The binder, a nanobody, covered a patch near the C-terminus of leafhopper (Cicadellidae) thioredoxin domain-containing protein 17. There a strand and its following loop lay beside a helix bearing both hydrophobic and acidic side chains.

Target sequence: MVVKHTVEGYEEYLKLLKELEEKKAKVYILFTGSLNNQGVSWCPDCVQAEPAIEEVVNKLPDTVVFVKVLVGNREFWKDKECPFRKDKKVHLSSLPTIVKWNNPERLEGNDFANKEIIEMAFEEDL

Starting nanobody: EVQLVESGGGVVQPGGSLRLSCVASRITLSKHSSAWYRQTPGNQRDWLATIRKDGGEIYADSVKGRFTVSRDNAKNTVYLQMNSLRPEDTALYYCRDMSYLYWGQGTLVTVSS

In silico complex, binder last:
């Protein structure tokens, strides 16, 4: 069974990833919008993609660590100074985004509207 | 590093055909699923077709029956055969490795009378 983590905010993201790198873990990261007071994400594309992402992630082996990063509220995300946008490693431009840690490419944009593309992005581990 | 290089784009009339090629270096395409996408100005890249590492083919509804994806393992090359081309097929066409999510540079296809 895949090892799952959920963290919120840039500082908690950095802290967790530092620990995982020290263990040389194989890490996949979903960056997604944070939840509002009603427990609902402000990010509609993130909400639409979530069922397909969860389905494929639940099939991953315990050799993979899956991290869900709640990036913050919409105002924080839209700020050009958002640390997730400025970060040299992740330099996010859209949500949702899936990064295979230490891989130069990522899953982003319209790919998340296609369940088969989401599944293929994890094929090396299934 | 890993490179995917598309070629075969050009200008064709409606109803015409083109065959695009994607040559890979530093990865073995027979061990990965590969996909073709296209992009029109002002829009994101749209998925068109996949050839899975096991040889299975999957197509978007918009191109099913007109486009065929294939792979030549000896040449480490993936192809997109495009038939019955329409003006709306005008786009920059990309190949992509689905295991590492690498993109090629793109090849332009223009369908106009």
């Amino acid at each position: 069974m895949v090892v799952k983590h959920t963290v919120e905010g840039y500082e908690e993201y950095l802290k967790l990833l530092k620990e995982l790198e020290e263990k040389k873990a194989k890490v996949y990261i979903l960056f997604t919008g944070s939840l509002n007071n009603q427990g609902v994400s402000w990010c509609p594309d993130c909400v639409q993609a979530e069922p397909a992402i969860e389905e494929v992630v639940n099939k991953l082996p315990d050799t993979v660590v899956f991290v869900k990063v709640l990036v913050g509220n919409r105002e924080f995300w839209k700020d050009k100074e958002c640390p997730f946008r400025k970060d040299k490693k992740v330099h996010l431009s859209s949500l949702p985004t899936i990064v295979k840690w230490n891989n130069p490419e990522r899953l982003e944009g319209n790919d998340f509207a296609n369940k088969e593309i989401i599944e293929m992005a994890f094929e090396e581990d299934l | 590093e890993v490179q995917l290089v598309e070629s075969g784009g050009g200008v064709v009339q409606p109803g015409g055909s083109l065959r695009l090629s994607c040559v890979a270096s530093r990865i073995t395409l027979s061990k990965h699923s590969s996909a073709w996408y296209r992009q029109t100005p002002g829009n994101q890249r749209d998925w068109l077709a996949t050839i899975r590492k096991d040889g299975g083919e999957i197509y978007a509804d918009s191109v099913k029956g007109r486009f065929t994806v294939s792979r030549d393992n000896a040449k480490n090359t993936v192809y997109l055969q495009m038939n019955s081309l329409r003006p709306e097929d005008t786009a920059l066409y990309y190949c992509r490795d689905m295991s590492y999510l690498y993109w090629g540079q793109g090849t332009l296809v223009t369908v106009s009378s």

All structures and binding effects here were computed, and none was measured experimentally. Residues are numbered sequentially along each chain, not by an antibody scheme.

At the start, the binder's CDR3 ran along target residues 100 to 107 and reached the helix, which CDR1 and CDR2 also touched. Framework residues met target G109, N110, D111 and I117. Each variant was built on the best design so far, the incumbent.

## Variant 1

K53→L/S99→G/L101→V spanned two binder loops. K53 had grazed target E123, S99 had hydrogen-bonded to target K100 and E123, and L101 had rested against target R106, L107 and A121. Predicted affinity came out far behind that of the starting design. No reliable pose emerged; a more flexible CDR3 and a smaller side chain at 101 may both have contributed.

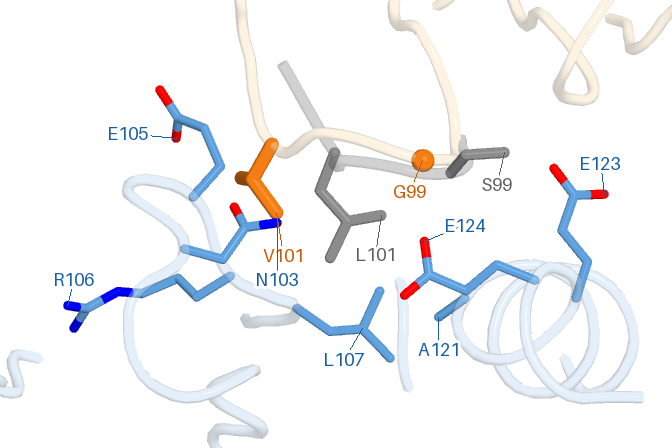
L101→V/S99→G overlaid on the starting pose near target R106, L107, A121 and E123, with old side chains gray, new ones orange and target residues blue. In every panel, a dashed line is a polar contact in that particular model; only those that persist from model to model count as bonds in the text.

## Variant 2

In R96→G/L101→Y, the same leucine changed along with an arginine that had bonded to the backbone of target R106 and paired with target D111. Modelled engagement of the target waned sharply, and the binder could not be placed with confidence. Glycine can make neither of the arginine's side-chain bonds, a plausible cause, though tyrosine's effect was not separated.

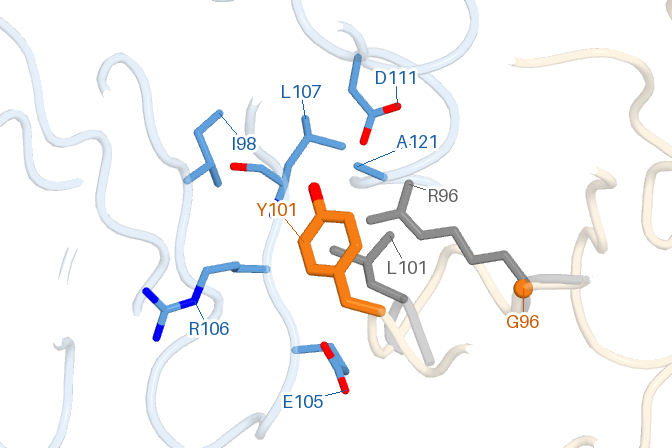
L101→Y/R96→G overlaid on the starting pose near target R106, D111 and A121.

## Variant 3

E57→L/L101→F replaced a glutamate without steady target contact and the leucine lying on target R106, L107 and A121. The prediction classed the pair as affinity-enhancing, and it became the incumbent. F101 kept those neighbours and added target E105, while L57 made no lasting contact. Binder Q44, K53 and Y100 gained contacts with target N110, E123 and K100, respectively. The ring probably filled the space between loop and helix better, although a contribution from L57 could not be excluded.

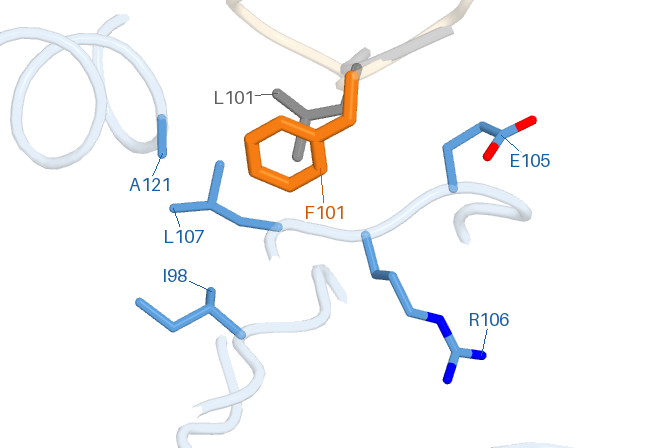
L101→F among target I98, E105, R106, L107 and A121.

## Variant 4

S33→T/R52→Q altered two residues facing the helix. S33 had touched target M120 and hydrogen-bonded to target E123, and R52 had formed a salt bridge with target E116. Against the incumbent, computed affinity fell far behind, with no dependable pose. The lost charge or crowding by threonine's methyl group could have been responsible.

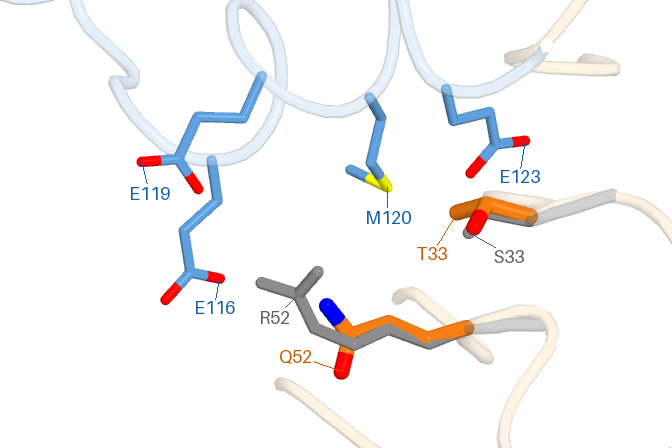
S33→T/R52→Q overlaid on the incumbent's pose near target E116, M120 and E123.

## Variant 5

S99→N/Y100→F/F101→K rewrote the middle of CDR3. S99 had bonded to target K100 and E123, Y100 had touched target K100 and N103 and bonded to E124, and F101 had lain between the target's loop and A121. Predicted engagement weakened greatly, and the pose was unresolved. Placing a charge where the ring at 101 had packed seemed the likeliest cost.

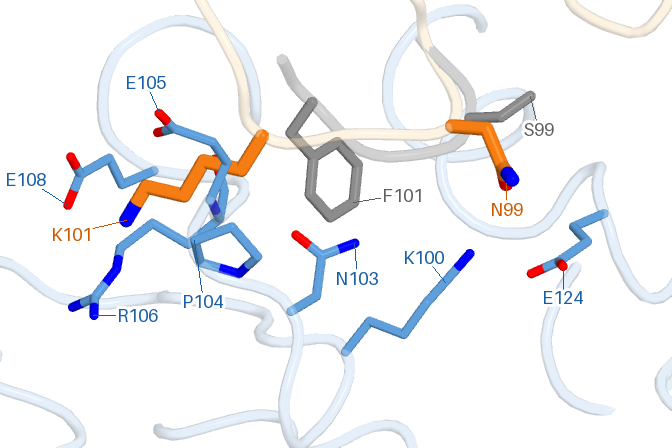
F101→K/S99→N overlaid on the incumbent's pose near target K100, E105, R106 and E124.

## Variant 6

R52→T/F101→I replaced the partner of target E116 and the ring beside target L107 and A121. The variant was classed as strongly affinity-reducing in the prediction and had no trustworthy pose. Threonine cannot form a salt bridge, and branched isoleucine may have fitted poorly in place of a flat ring.

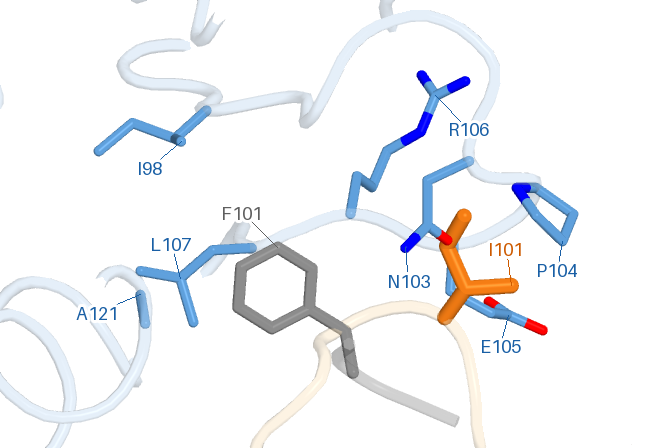
F101→I overlaid on the incumbent's pose near target I98, R106, L107 and A121.

## Variant 7

T50→S/R96→N/Y100→N shortened three side chains. T50 had touched target M120, R96 had held target R106 and D111, and Y100 had met target K100, N103 and E124. Expected affinity trailed the incumbent's by a wide margin, and no placement was convincing. As in variant 2, losing the arginine's bonds was a possible cause.

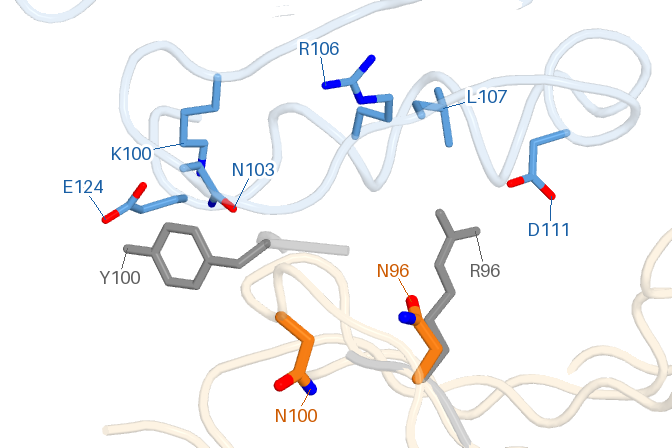
Y100→N/R96→N overlaid on the incumbent's pose near target K100, R106, D111 and E124.

## Variant 8

S30→G/I58→K/Y100→F put one substitution in each CDR. S30 had made no steady contact, I58 had leaned on target E116, and Y100 had hydrogen-bonded to target E124. Modelled engagement intensified, and all three were carried forward. K58 added a salt bridge to target E116, while G30 still had no steady partner. F100 lost the bond to target E124 but kept the ring's packing, and its backbone bonded to target N103. A positive charge beside the acidic helix plausibly helped.

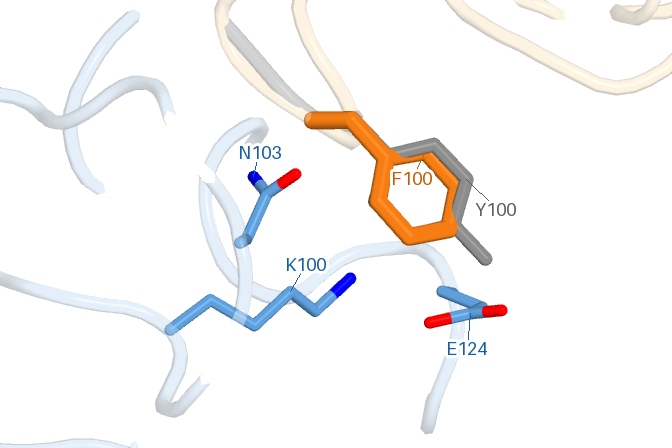
Y100→F beside target K100, N103 and E124.

## Variant 9

H32→F/K58→V/F100→Y changed a histidine that had brushed target E123, the lysine paired with target E116, and the ring on target K100, N103 and E124. The computed classification was affinity-reducing. F32 reached target E124 and Y100 hydrogen-bonded to it, but V58 offered no salt bridge and binder S99 let go of target E123. The losses apparently outweighed the gains.

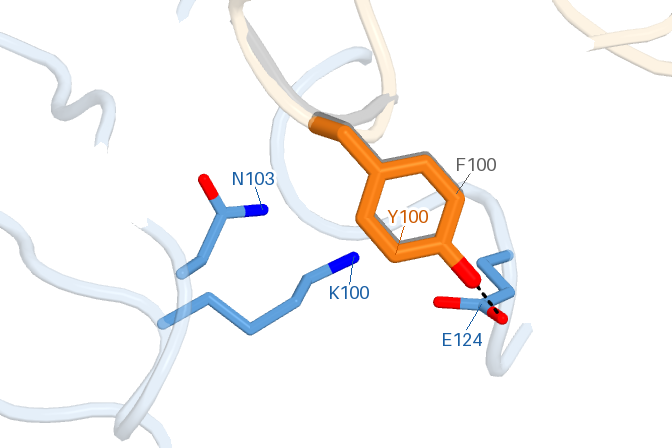
F100→Y beside target K100, N103 and E124.

## Variant 10

H32→Y/K58→Y/F100→N revisited those positions, whose partners had included target E123, E116 and N103, respectively. Predicted affinity came out far below the incumbent's. Without a credible pose the cause stayed uncertain, though both the charge at 58 and the ring at 100 were gone.

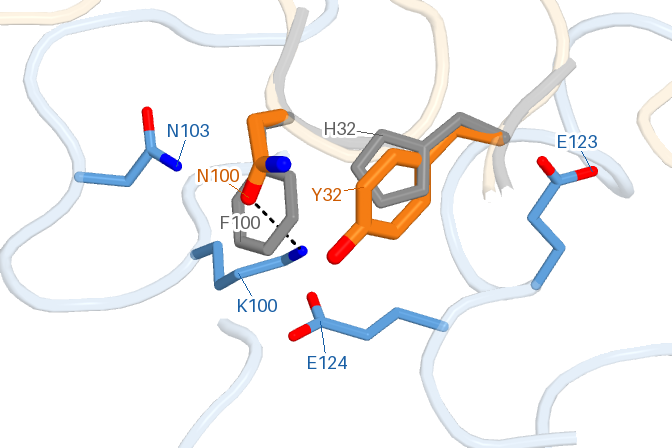
F100→N/H32→Y with target K100, N103, E123 and E124.

## Variant 11

H32→V/M98→F/S99→K altered CDR1 and CDR3. H32 had skimmed target E123, M98 had covered target I117 and M120, and S99 had bonded to target K100 and E123. Engagement was predicted to strengthen, making this the incumbent.

F98 covered the same hydrophobic pair, perhaps more snugly, and V32 remained marginal. K99 gave up target E123 and leaned on E124, but kept its backbone bond to target K100, suggesting that serine's hydroxyl was dispensable. Binder R45 gained a backbone bond to target N110, and binder T50 and R52 settled against target E116, while F100 stopped packing against target K100 and E124.

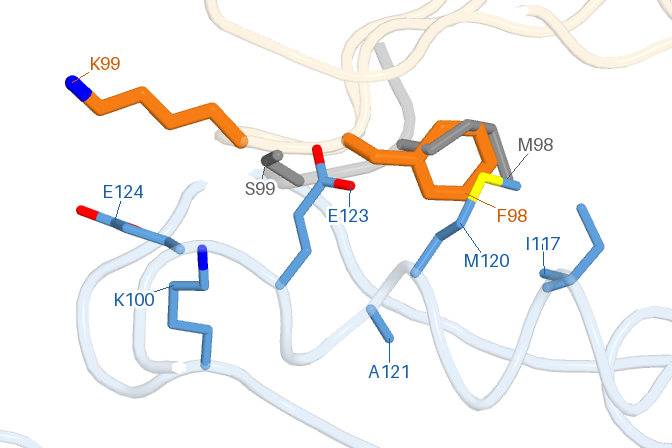
M98→F/S99→K with target K100, I117, M120, E123 and E124.

## Variant 12

K58→D/R96→S/Y102→Q replaced the salt-bridge partners of target E116 and D111, plus a tyrosine lying on target P104 and E105. It was classed as strongly affinity-reducing in the model, with no settled pose. Removing two positive charges and adding a negative one probably suited this acidic surface poorly.

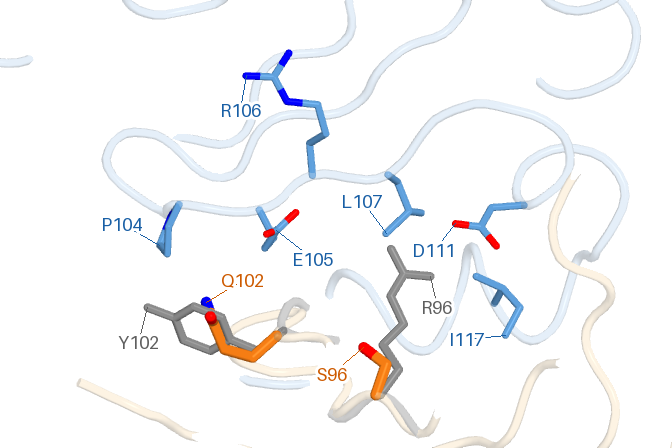
R96→S/Y102→Q overlaid on the incumbent's pose near target P104, E105, R106 and D111.

## Variant 13

F101→N/Y102→D exchanged two rings for small polar groups. F101 had contacted target K100, E105, R106 and A121, and Y102 target P104 and E105. Computed affinity finished far behind the incumbent's. N101 only grazed target P104 and R106, D102 had no steady partner, and framework bonds to target N110 and D111 disappeared. Binder K99 found salt bridges with target E105 and E124 but sat near the like-charged target K100. The new ion pairs seemingly could not replace the aromatic packing.

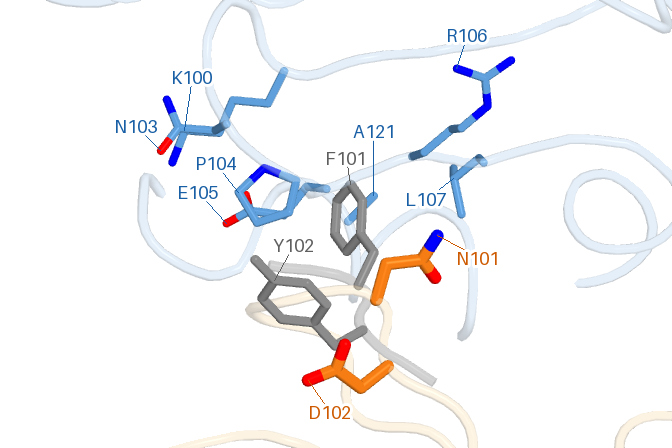
F101→N/Y102→D with target K100, P104, E105, R106 and A121.

## Variant 14

F101→W/Y102→L replaced the same two rings, which had lain along the target's loop and reached its A121. Predicted engagement intensified, and both substitutions were kept. W101 retained phenylalanine's contacts, added target Y28, I98 and L107, and hydrogen-bonded to the backbone of target A121. L102 touched only target P104, with binder W103 taking up target E105. Binder Y37, W47 and K99 lost contacts with target D111, I117 and E124, respectively. The indole's reach and NH donor offered a likely explanation, although it was not tested apart from L102.

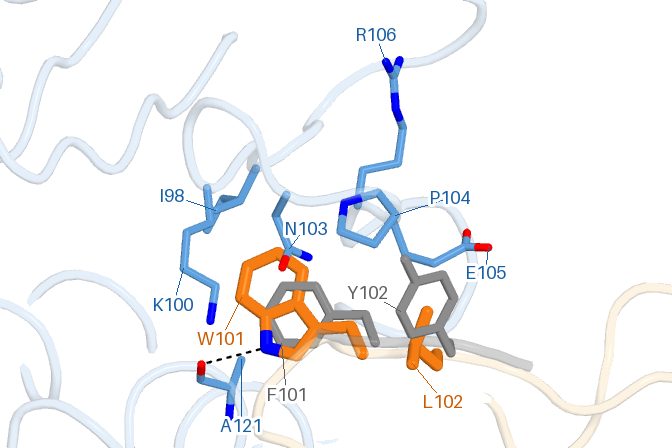
F101→W/Y102→L with target I98, K100, P104, R106 and A121.

## Variant 15

V32→Q/F100→W changed a valine scarcely touching target E123 and a phenylalanine whose backbone had bonded to target N103. The prediction classed it as affinity-reducing. Q32 lay against target E123 and E124, and W100 added packing on target N103. However, binder R52 lost a salt bridge to target E119, and L102 left target P104. With gains elsewhere too, the contacts did not clearly explain the result.

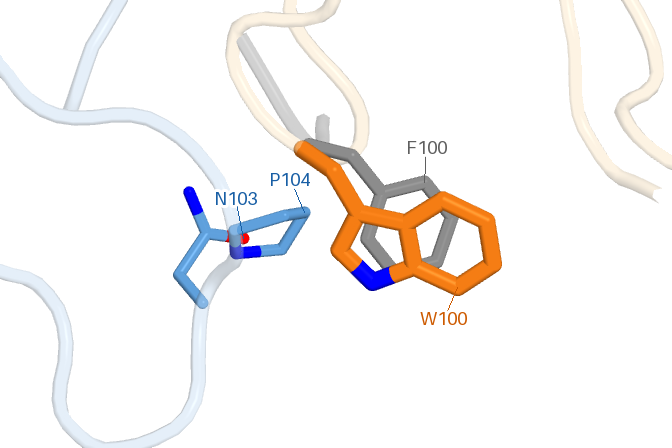
F100→W beside target N103 and P104.

## Variant 16

S33→M/K58→N replaced the serine against target M120 and E123 and a lysine that by then only packed against target E116. Modelled affinity fell far short of the incumbent's, and no reliable pose was found. Methionine lacks serine's hydroxyl and may have been too long to fit against the helix.

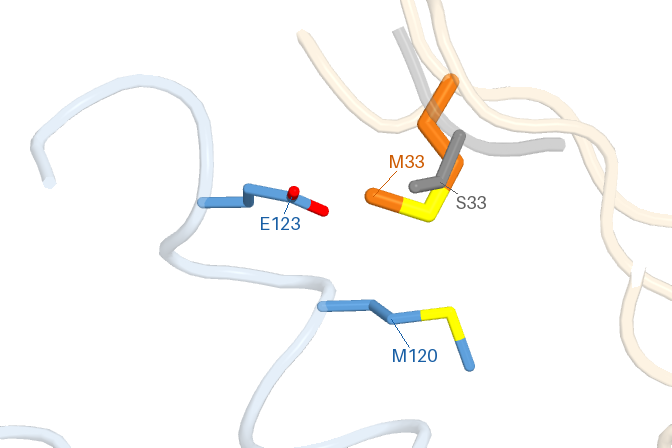
S33→M beside target M120 and E123.

## Variant 17

R52→V/R96→Y exchanged two arginines. R52 had bridged target E116 and E119 and touched M120, while R96 had held target R106 and D111. Expected engagement waned steeply, leaving the binder's placement uncertain. Lost charge pairing at two separate sites was the probable reason.

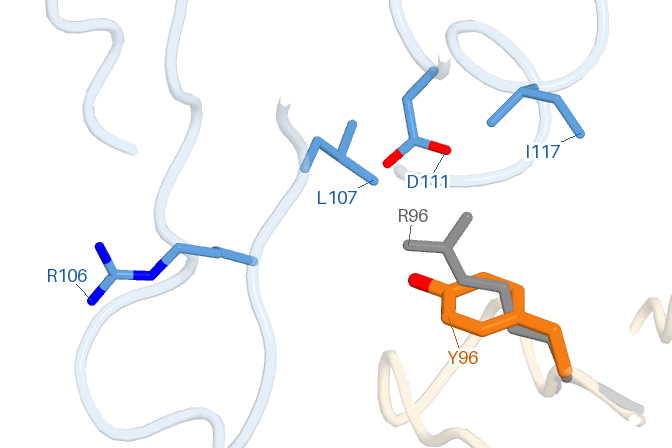
R96→Y overlaid on the incumbent's pose near target R106, L107, D111 and I117.

## Variant 18

S33→D/F100→Y/W101→L altered residues that had hydrogen-bonded to target E123, N103 and A121, respectively. The computed classification was strongly affinity-reducing. D33 lost its bonds to target E123 and put a like charge beside it. L101 lost target Y28, I98 and K100 and the bond to A121, while Y100 kept its backbone bond. Binder R52 traded target E119 for E123. Repulsion and reduced packing probably both contributed.

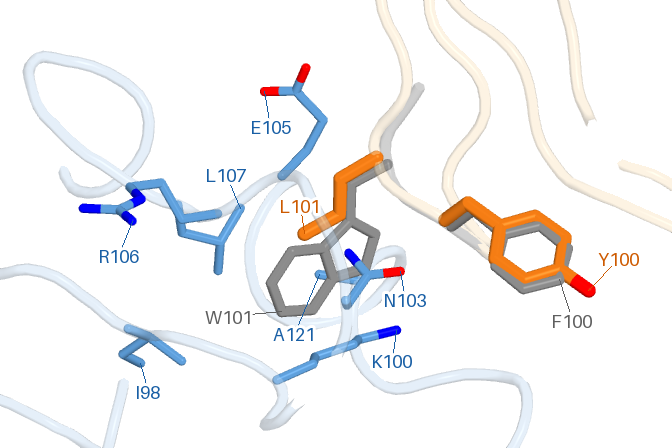
W101→L/F100→Y with target I98, K100, N103, L107 and A121.

## The final design

Variant 14 was the best overall, with predicted binding far better than the start's. It carried S30→G/H32→V/E57→L/I58→K/M98→F/S99→K/Y100→F/L101→W/Y102→L.

Final sequence: EVQLVESGGGVVQPGGSLRLSCVASRITLGKVSSAWYRQTPGNQRDWLATIRKDGGLKYADSVKGRFTVSRDNAKNTVYLQMNSLRPEDTALYYCRDFKFWLWGQGTLVTVSS

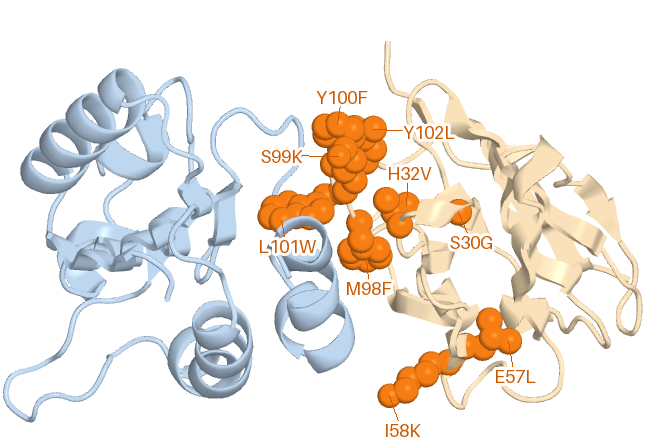
The final complex, with the target pale blue, the binder pale orange and side chains that differ from the start as orange spheres.

Substitutions always came in groups, so preferences at single positions remained inferences. The predictions favored a large aromatic at binder 101, best of all tryptophan, reaching target Y28 and I98 and bonding to the backbone of target A121. Around it they favored hydrophobic side chains at binder 98, over target I117 and M120, and at binder 102, over target P104. Binder 99 and 100 bonded to the target through their backbones and accepted some side-chain change, with lysine and phenylalanine in the best design.

Facing the target's acids, the predictions favored binder R96 for D111, R52 for E116 and E119, lysine at 58 near E116, and a small serine at 33 for E123. They disfavored variants that removed either arginine, enlarged S33, put aspartate at 33 or 58, or gave 101 a smaller or charged side chain.